The target was a sulfurtransferase from the Terrabacteria group.

Target sequence: MSEGRPVTTELSSFAPTEYKAKPIDKNLRVLHEEVQLSIGRPDTVILDVRTIQEYQGEHFLMKPPEDSERAGHIPSSIHVEHILTLNEDGTFKSFDELQMLYSSHGITSDREVFPYCAVGGRSGYIWFVLKYLLGYPKVRNYDGSWNEWSRLSNVLIEK

Starting minibinder: SRRLRRIQERIRELGRDGDLEAQGLLQFLVMYFGYISDEIMERIIEVIEEIRINDIDVLEDILDIIDEYGPDSEVARRLRRFIEEKIERLRREQ

Backbone model:
């Protein structure tokens, strides 16, 4: 087991809205309203890059849920954990290996892909992998992620 | 390390400023640079030009990541030279 591997961290991409907020870049980010409209559409993929425990609702934001916390995943989410960009020996996958990983899960360049995680950190670099390393033309980060989705009053949650 | 903590602060700052492409690049490099192949390093050179990373501070952050995590490989040295030459060019244009 590699002892020198960096620990994956959640990074907030949230810009504070209490001062001069920057315009939303619709080419780079997707908001929860559009994610909700995309559920079940064959031309889009909602991509959950979290752990299997988070996807299955056993964890909320990396820990077991408390009573008030809603755990699970966005309906229709395809689950490909972010760690799968690495081989078992800890090396980062090649282009061909990454292309096979995503395409085998139905994540192809002809579909639009909305990666999300707990708070937008993990999905931020998966967004980078898909968009810039693999050259997928239609990738937008749902950086509101599970932290936002789980608090919305008019959405469904799957386990 | 103090260098890594500074870069992580810069990553948060880039996100607040809406520079999501630079943020994503630095996030990726901090997490994976020591583990990526020559093939991926060569792609990173192309990406820096494609997304027009022209912020000297961001380019210097990339050099710091290379110094902290970088293998002593020909492609890693080529990436370093590429970044250094880009910084020199940008400084002359100022």
């Amino acid at each position: 087991m590699s002892e020198g591997r960096p620990v994956t961290t959640e990074l907030s991409s949230f810009a504070p809205t209490e001062y001069k907020a920057k315009p939303i870049d619709k080419n780079l980010r997707v908001l929860h309203e559009e994610v909700q409209l995309s559920i079940g559409r064959p031309d889009t993929v909602i991509l959950d890059v979290r752990t299997i425990q988070e996807y299955q609702g056993e964890h909320f934001l990396m820990k077991p849920p408390e009573d008030s916390e809603r755990a699970g995943h966005i309906p229709s989410s395809i689950h490909v954990e972010h760690i799968l960009t690495l081989n078992e020996d800890g090396t980062f996958k090649s282009f061909d290996e990454l292309q096979m990983l995503y395409s085998s899960h139905g994540i192809t360049s002809d579909r639009e892909v909305f990666p999300y995680c707990a708070v937008g950190g993990r999905s931020g670099y998966i967004w980078f992998v898909l968009k810039y390393l693999l050259g997928y033309p239609k990738v937008r980060n749902y950086d509101g992620s599970w932290n936002e989705w789980s608090r919305l009053s008019n959405v469904l949650i799957e386990k | 390390s103090r260098r890594l903590r500074r870069i992580q602060e810069r990553i948060r700052e880039l996100g607040r400023d809406g520079d999501l492409e630079a943020q994503g690049l630095l996030q990726f490099l901090v997490m994976y640079f020591g583990y990526i192949s020559d093939e991926i390093m060569e792609r990173i050179i192309e990406v820096i030009e494609e997304i027009r990373i022209n912020d000297i501070d961001v380019l210097e952050d990339i050099l710091d990541i290379i110094d902290e995590y970088g293998p002593d490989s020909e492609v890693a040295r080529r990436l370093r030279r590429f970044i250094e030459e880009k910084i020199e060019r940008l400084r002359r244009e100022q």

All structures and binding effects here were computed, not measured, and may be mistaken.

## Variant 1: I11→V and R16→N

We began with I11→V and R16→N in the binder's first helix, and predicted binding was essentially unchanged. Position 11 had no lasting contact with either side chain, and asparagine gave up only R16's glancing touch on the target's F14 and K22. The pose shifted, but neither residue seemed to matter much. The starting design remained the current lead.

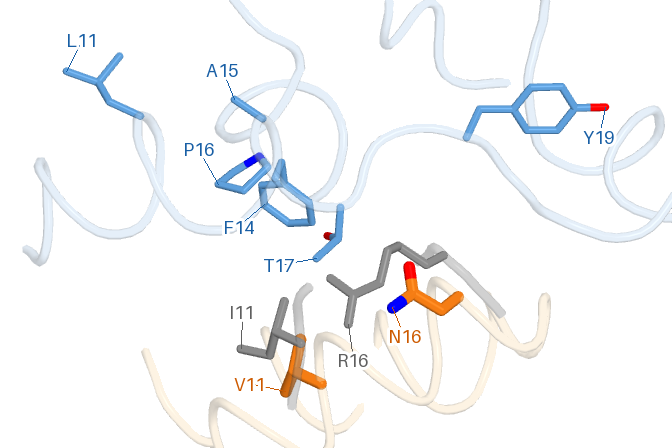
R16→N and I11→V, with old side chains in gray, new ones in orange, and target residues including L11, F14 and Y19 in blue. Dashes in these pictures mark polar contacts in a single prediction; the discussion ignores those that don't recur across predictions.

## Variant 2: F28→D and I44→S

With F28→D in helix 2 and I44→S in helix 3, computed binding went down sharply. F28 had nestled among the target's F92, F128, V129 and L133, and I44 had also leaned on F128. The variant could not be placed reliably, probably because small polar side chains, one of them charged, were poor cover for such an oily patch.

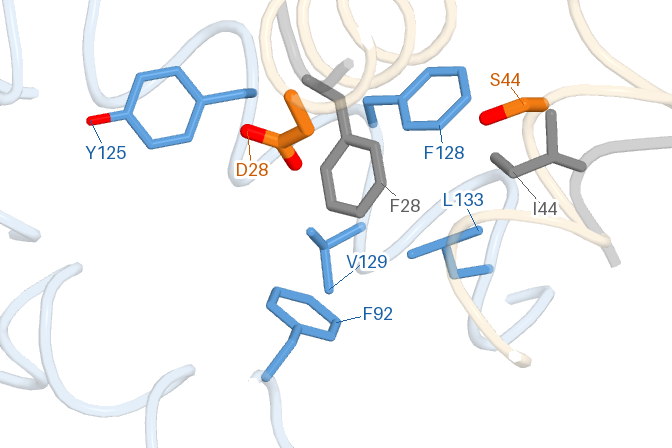
F28→D and I44→S, overlaid on the earlier pose, with the target's F92, F128, V129 and L133.

## Variant 3: L20→E and V47→L

L20→E in helix 2, together with V47→L in helix 3, was expected to reduce affinity. L20 had rested on the target's L28 and R29. Glutamate kept only L28 and came near the target's D25, where like charges may have repelled. L47 still met the target's F128 and Y132, but the binder moved, its R43 leaving the target's L133 and its I44 leaving F128. Either substitution could have been responsible.

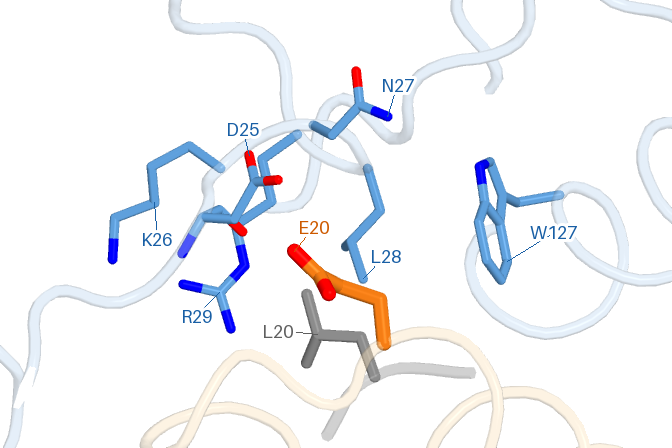
L20→E with the target's D25, L28 and R29.

## Variant 4: E21→K and L25→Q

Two helix 2 substitutions, E21→K and L25→Q, gave a large predicted loss. E21 had lain against the target's Y132 and hydrogen-bonded to it, while L25 had covered the target's F128. No dependable pose emerged. Reversing a charge beside one ring and placing a polar amide on the other could each have been costly.

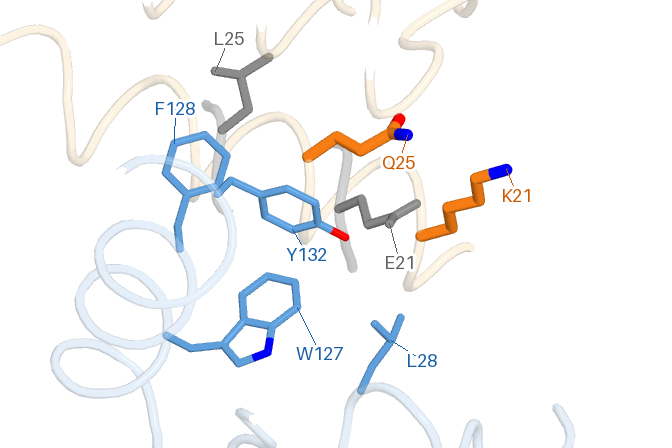
E21→K and L25→Q, superimposed on the earlier pose, with the target's F128 and Y132.

## Variant 5: E21→D and Y32→E

Next came E21→D and Y32→E, both in helix 2, and predicted binding improved. The shorter aspartate preserved the hydrogen bond and packing with the target's Y132. Y32 had touched the target's L86, F92 and Y125; glutamate let go of L86 but added a hydrogen bond to Y125 and a salt bridge to the target's R5.

As the pose adjusted, the binder's F28 reached Y125, while its E39 and R43 drew back from the target's F95. The new polar bonds may have helped, though neither substitution was tested alone. Both were carried forward in the current lead.

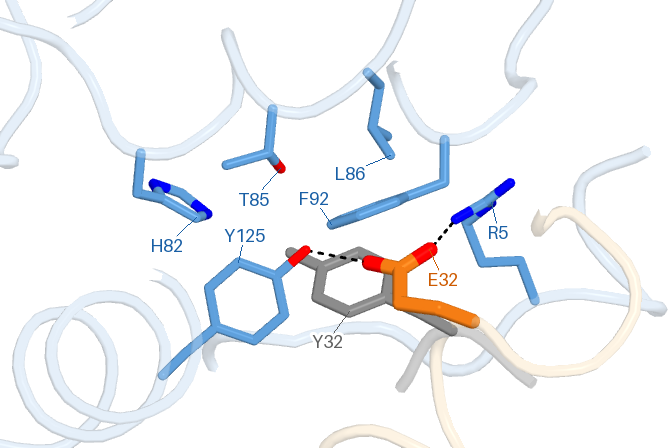
Y32→E with the target's R5, L86, F92 and Y125.

## Variant 6: M31→E and Y35→R

M31→E and Y35→R, late in helix 2, were predicted to diminish binding. M31 had packed against the target's T8 and Y125, whereas glutamate found no stable partner. Arginine kept Y35's backbone hydrogen bond to the target's F92, but traded contacts with the target's G4 and R5 for L86 and T91. The binder shifted and regained packing on the target's F95, apparently too little to compensate.

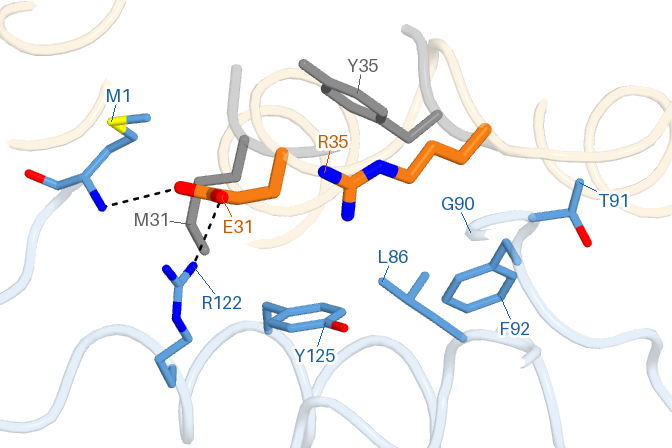
Y35→R and M31→E with the target's L86, T91, F92 and Y125.

## Variant 7: L4→G and V30→I

After L4→G in helix 1 and V30→I in helix 2, computed binding went down. Position 4 had no persistent contact before or after, and isoleucine lost only V30's faint touch on the target's P6. The pose moved, but these contacts explained little. Glycine may have loosened the first helix.

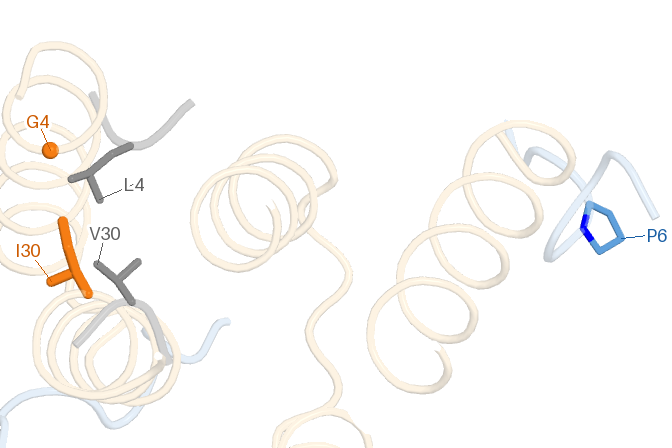
V30→I and L4→G with the target's P6.

## Variant 8: Q23→S and L25→Y

Pairing Q23→S with L25→Y in helix 2 was expected to reduce affinity greatly. Q23 had no regular partner, L25 had sat on the target's F128, and the variant had no convincing pose. Both glutamine and tyrosine at position 25 had now accompanied large predicted losses. That suggested a need for leucine's shape and nonpolar character, although each came with a second substitution.

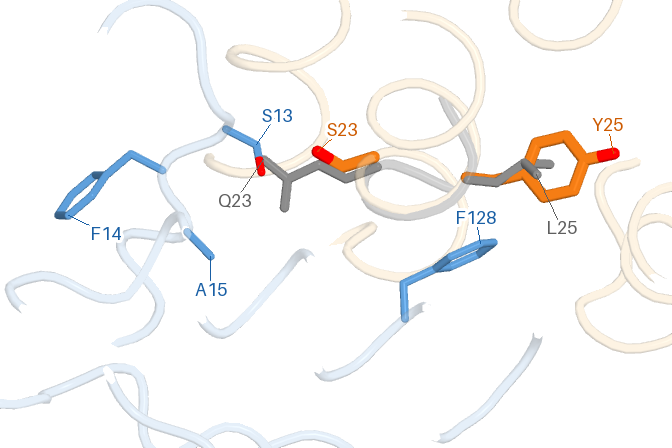
L25→Y and Q23→S, placed on the earlier pose, with the target's S13, F14 and F128.

## Variant 9: D21→A and V47→T

Predicted binding was strongly reduced by D21→A and V47→T. The binder's D21 had hydrogen-bonded to the target's Y132, and its V47 had pressed against both that ring and the target's F128. Alanine's side chain could offer no such bond, and threonine put a hydroxyl where valine had a methyl. Either might explain why the binder's placement became uncertain.

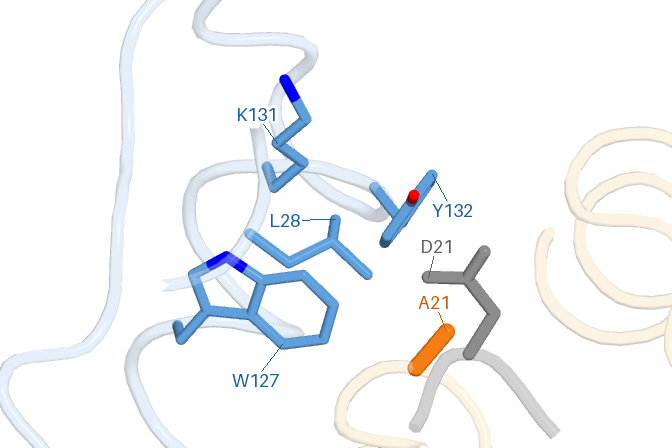
D21→A with the target's L28, W127, K131 and Y132.

## Variant 10: L4→A and E32→K

L4→A and E32→K brought a steep predicted loss. The binder's position 4 again stayed out of the interface. Lysine retained E32's packing on the target's F92 and Y125, and even the hydrogen bond to Y125, but lost the salt bridge to the target's R5. Charge reversal was a plausible cause, despite added contacts with the target's L86 and F95 in the shifted pose.

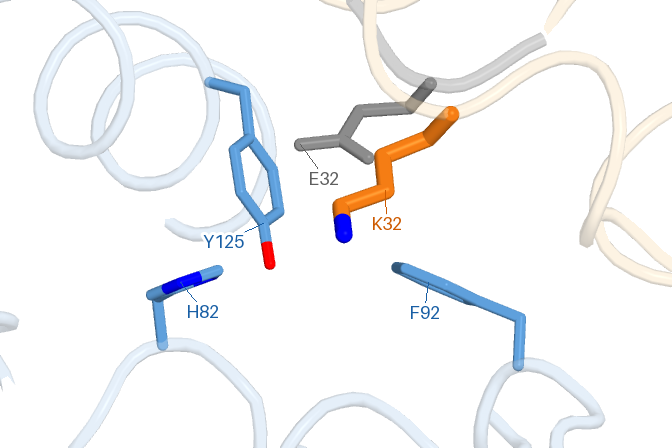
E32→K, with the old binder overlaid on the new pose, beside the target's H82, F92 and Y125.

## Variant 11: V30→F and I36→M

V30→F in helix 2 and I36→M in the following loop left predicted binding about level. Phenylalanine settled on the target's P6, which valine had only brushed, while methionine loosened I36's contact with the target's F92. The binder's E39 and R43 also returned to the target's F95. These changes may have cancelled out, and the current lead stayed in place.

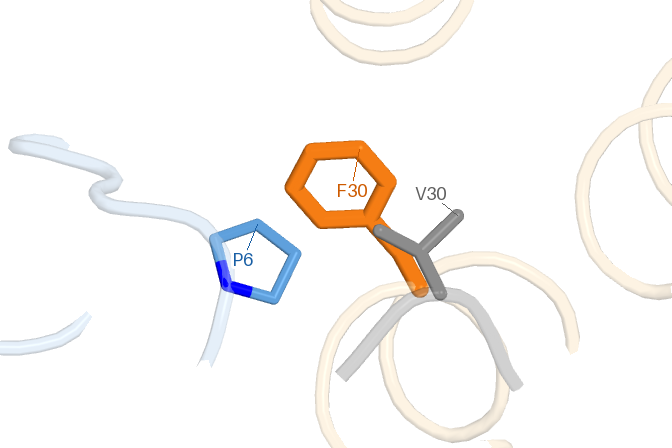
V30→F with the target's P6.

## Variant 12: Q23→E and F28→V

With Q23→E and F28→V in helix 2, computed binding fell a long way. Q23 had made no sustained contact, but F28 had reached the target's F92, Y125, F128, V129 and L133. No trustworthy pose remained. Taken with the earlier aspartate variant, this suggested that position 28 needed bulk as well as hydrophobicity.

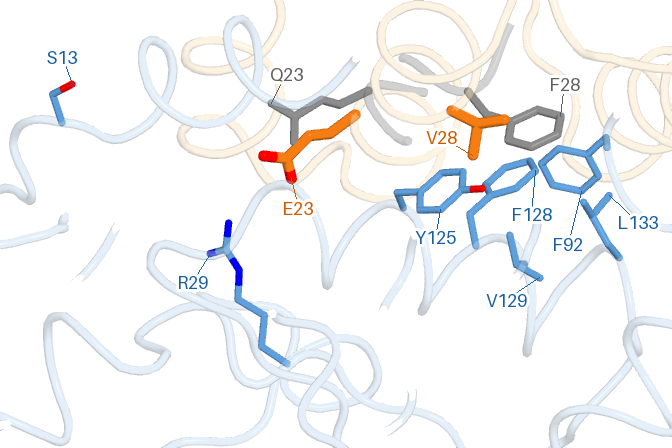
F28→V and Q23→E with the target's F92, Y125, F128, V129 and L133.

## Variant 13: Q27→E and Y69→F

Q27→E in helix 2 and Y69→F in helix 4 were predicted to diminish binding severely. Q27 had grazed the target's L11, and Y69 the target's G4; neither replacement held a contact. Losing such light touches did not account for so large an effect.

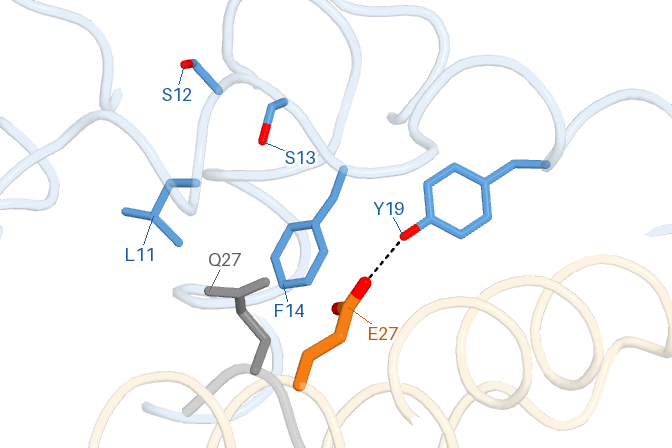
Q27→E with the target's L11, S13, F14 and Y19.

## Variant 14: E39→A and E50→Y

In helix 3, E39→A and E50→Y produced a large predicted loss. E39 had only skimmed the target's S94 and F95, and E50 the target's Y132, yet the variant could not be positioned with confidence. Removing two negative charges may have mattered, but the contacts offered no clear explanation.

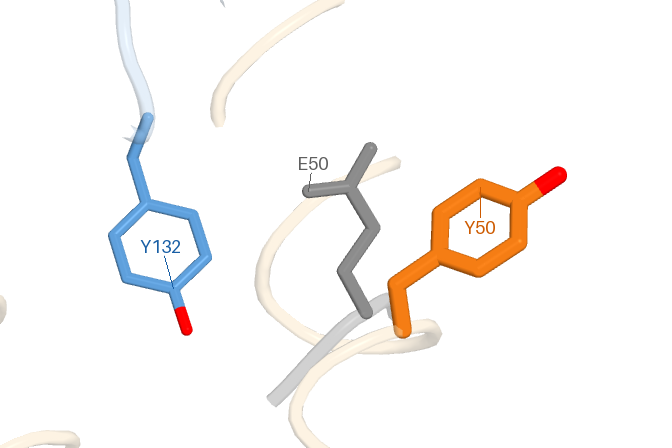
E50→Y, laid over the earlier pose, with the target's Y132.

## Variant 15: L20→H and E32→Y

L20→H and E32→Y, the latter restoring the starting tyrosine, were expected to enhance affinity. Histidine kept leucine's contact with the target's L28 and added packing and a hydrogen bond to R29 next door. Tyrosine surrendered the salt bridge to the target's R5 and the hydrogen bond to its Y125, but lay across T85, L86, F92 and Y125 and hydrogen-bonded to T85.

In the shifted pose, the binder's Q27 met the target's G124 and its E39 and R43 regained the target's F95, while its F28 left Y125. Broader packing may have outweighed the lost bonds. This variant became the current lead.

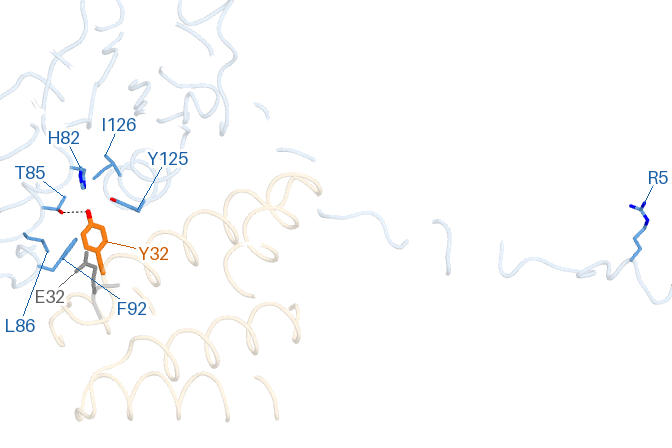
E32→Y with the target's R5, T85, L86, F92 and Y125.

## Variant 16: H20→F and G34→P

H20→F and G34→P, at opposite ends of helix 2, yielded a predicted gain. Phenylalanine stayed against the target's L28 and R29 without histidine's hydrogen bond, so that bond appeared dispensable. Position 34 had no steady contact either way, and the binder's Q27 added packing on the target's Y125. A more hydrophobic ring, a backbone stiffened by proline, or both could have helped. Both substitutions joined the current lead.

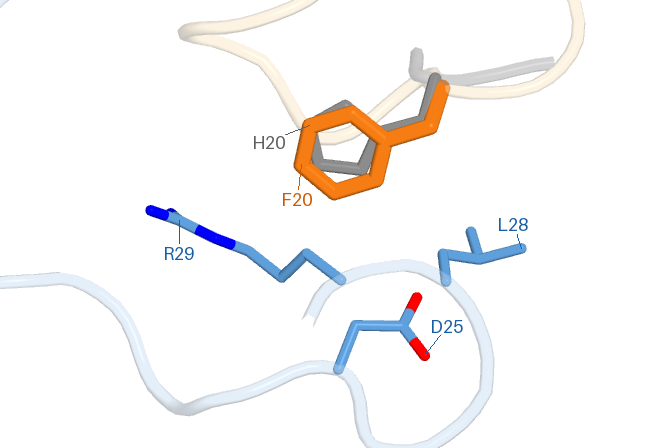
H20→F, with the old binder superimposed on the new pose, beside the target's D25, L28 and R29.

## Variant 17: R12→D and R43→F

With R12→D in helix 1 and R43→F in helix 3, predicted binding was greatly reduced. R12 had scarcely reached the target's S13. R43 had stretched along the target's F95 and L133 and hydrogen-bonded to the backbone of its Y132. A phenylalanine ring could not supply that bond, which may be partly why no reliable pose was found.

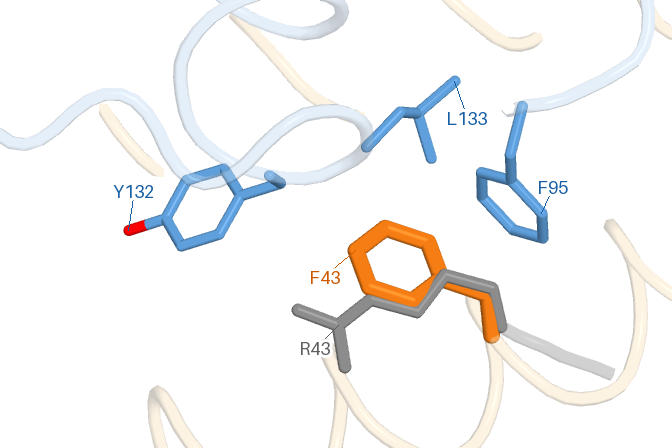
R43→F, overlaid on the earlier pose, with the target's F95, Y132 and L133.

## What the predictions favored

The best design was variant 16, with predicted binding far above the start and a confidently modelled interface. It carried L20→F, E21→D and G34→P, with position 32 back at tyrosine.

Final sequence: SRRLRRIQERIRELGRDGDFDAQGLLQFLVMYFPYISDEIMERIIEVIEEIRINDIDVLEDILDIIDEYGPDSEVARRLRRFIEEKIERLRREQ

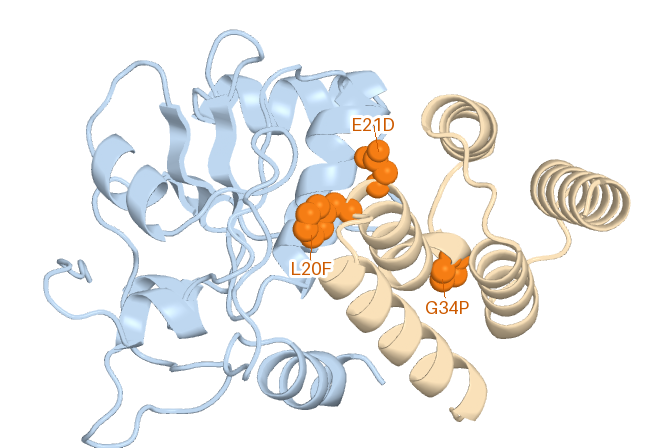
The whole final complex, with the target in pale blue, the binder in pale orange, and side chains that differ from the start as orange spheres.

The predictions favored a hydrophobic face on binder helices 2 and 3, covering the target's F92, F95, Y125, F128, Y132 and L133. The binder's large F28 ring sat at its center, with L25, M31, I36, I40, I44, V47 and I51 around it. Hydrogen bonds lined the edge: an acidic residue at binder position 21 engaged the target's Y132, the binder's R43 reached that residue's backbone, and the binder's Y35 paired backbone to backbone with the target's F92.

At binder position 20, the favored designs placed an aromatic ring against the target's L28 and R29. Position 32 accommodated either glutamate, reaching the target's R5, or tyrosine, reaching its T85 and L86. Proline was compatible with the end of helix 2.

Because substitutions came in pairs, each single-position preference remained an inference. With that caution, the predictions argued against shrinking the binder's F28, making its hydrophobic face more polar, removing the hydrogen-bonding side chains at 21 or 43, putting lysine at 21 or 32, or bringing a negative charge close to the target's D25.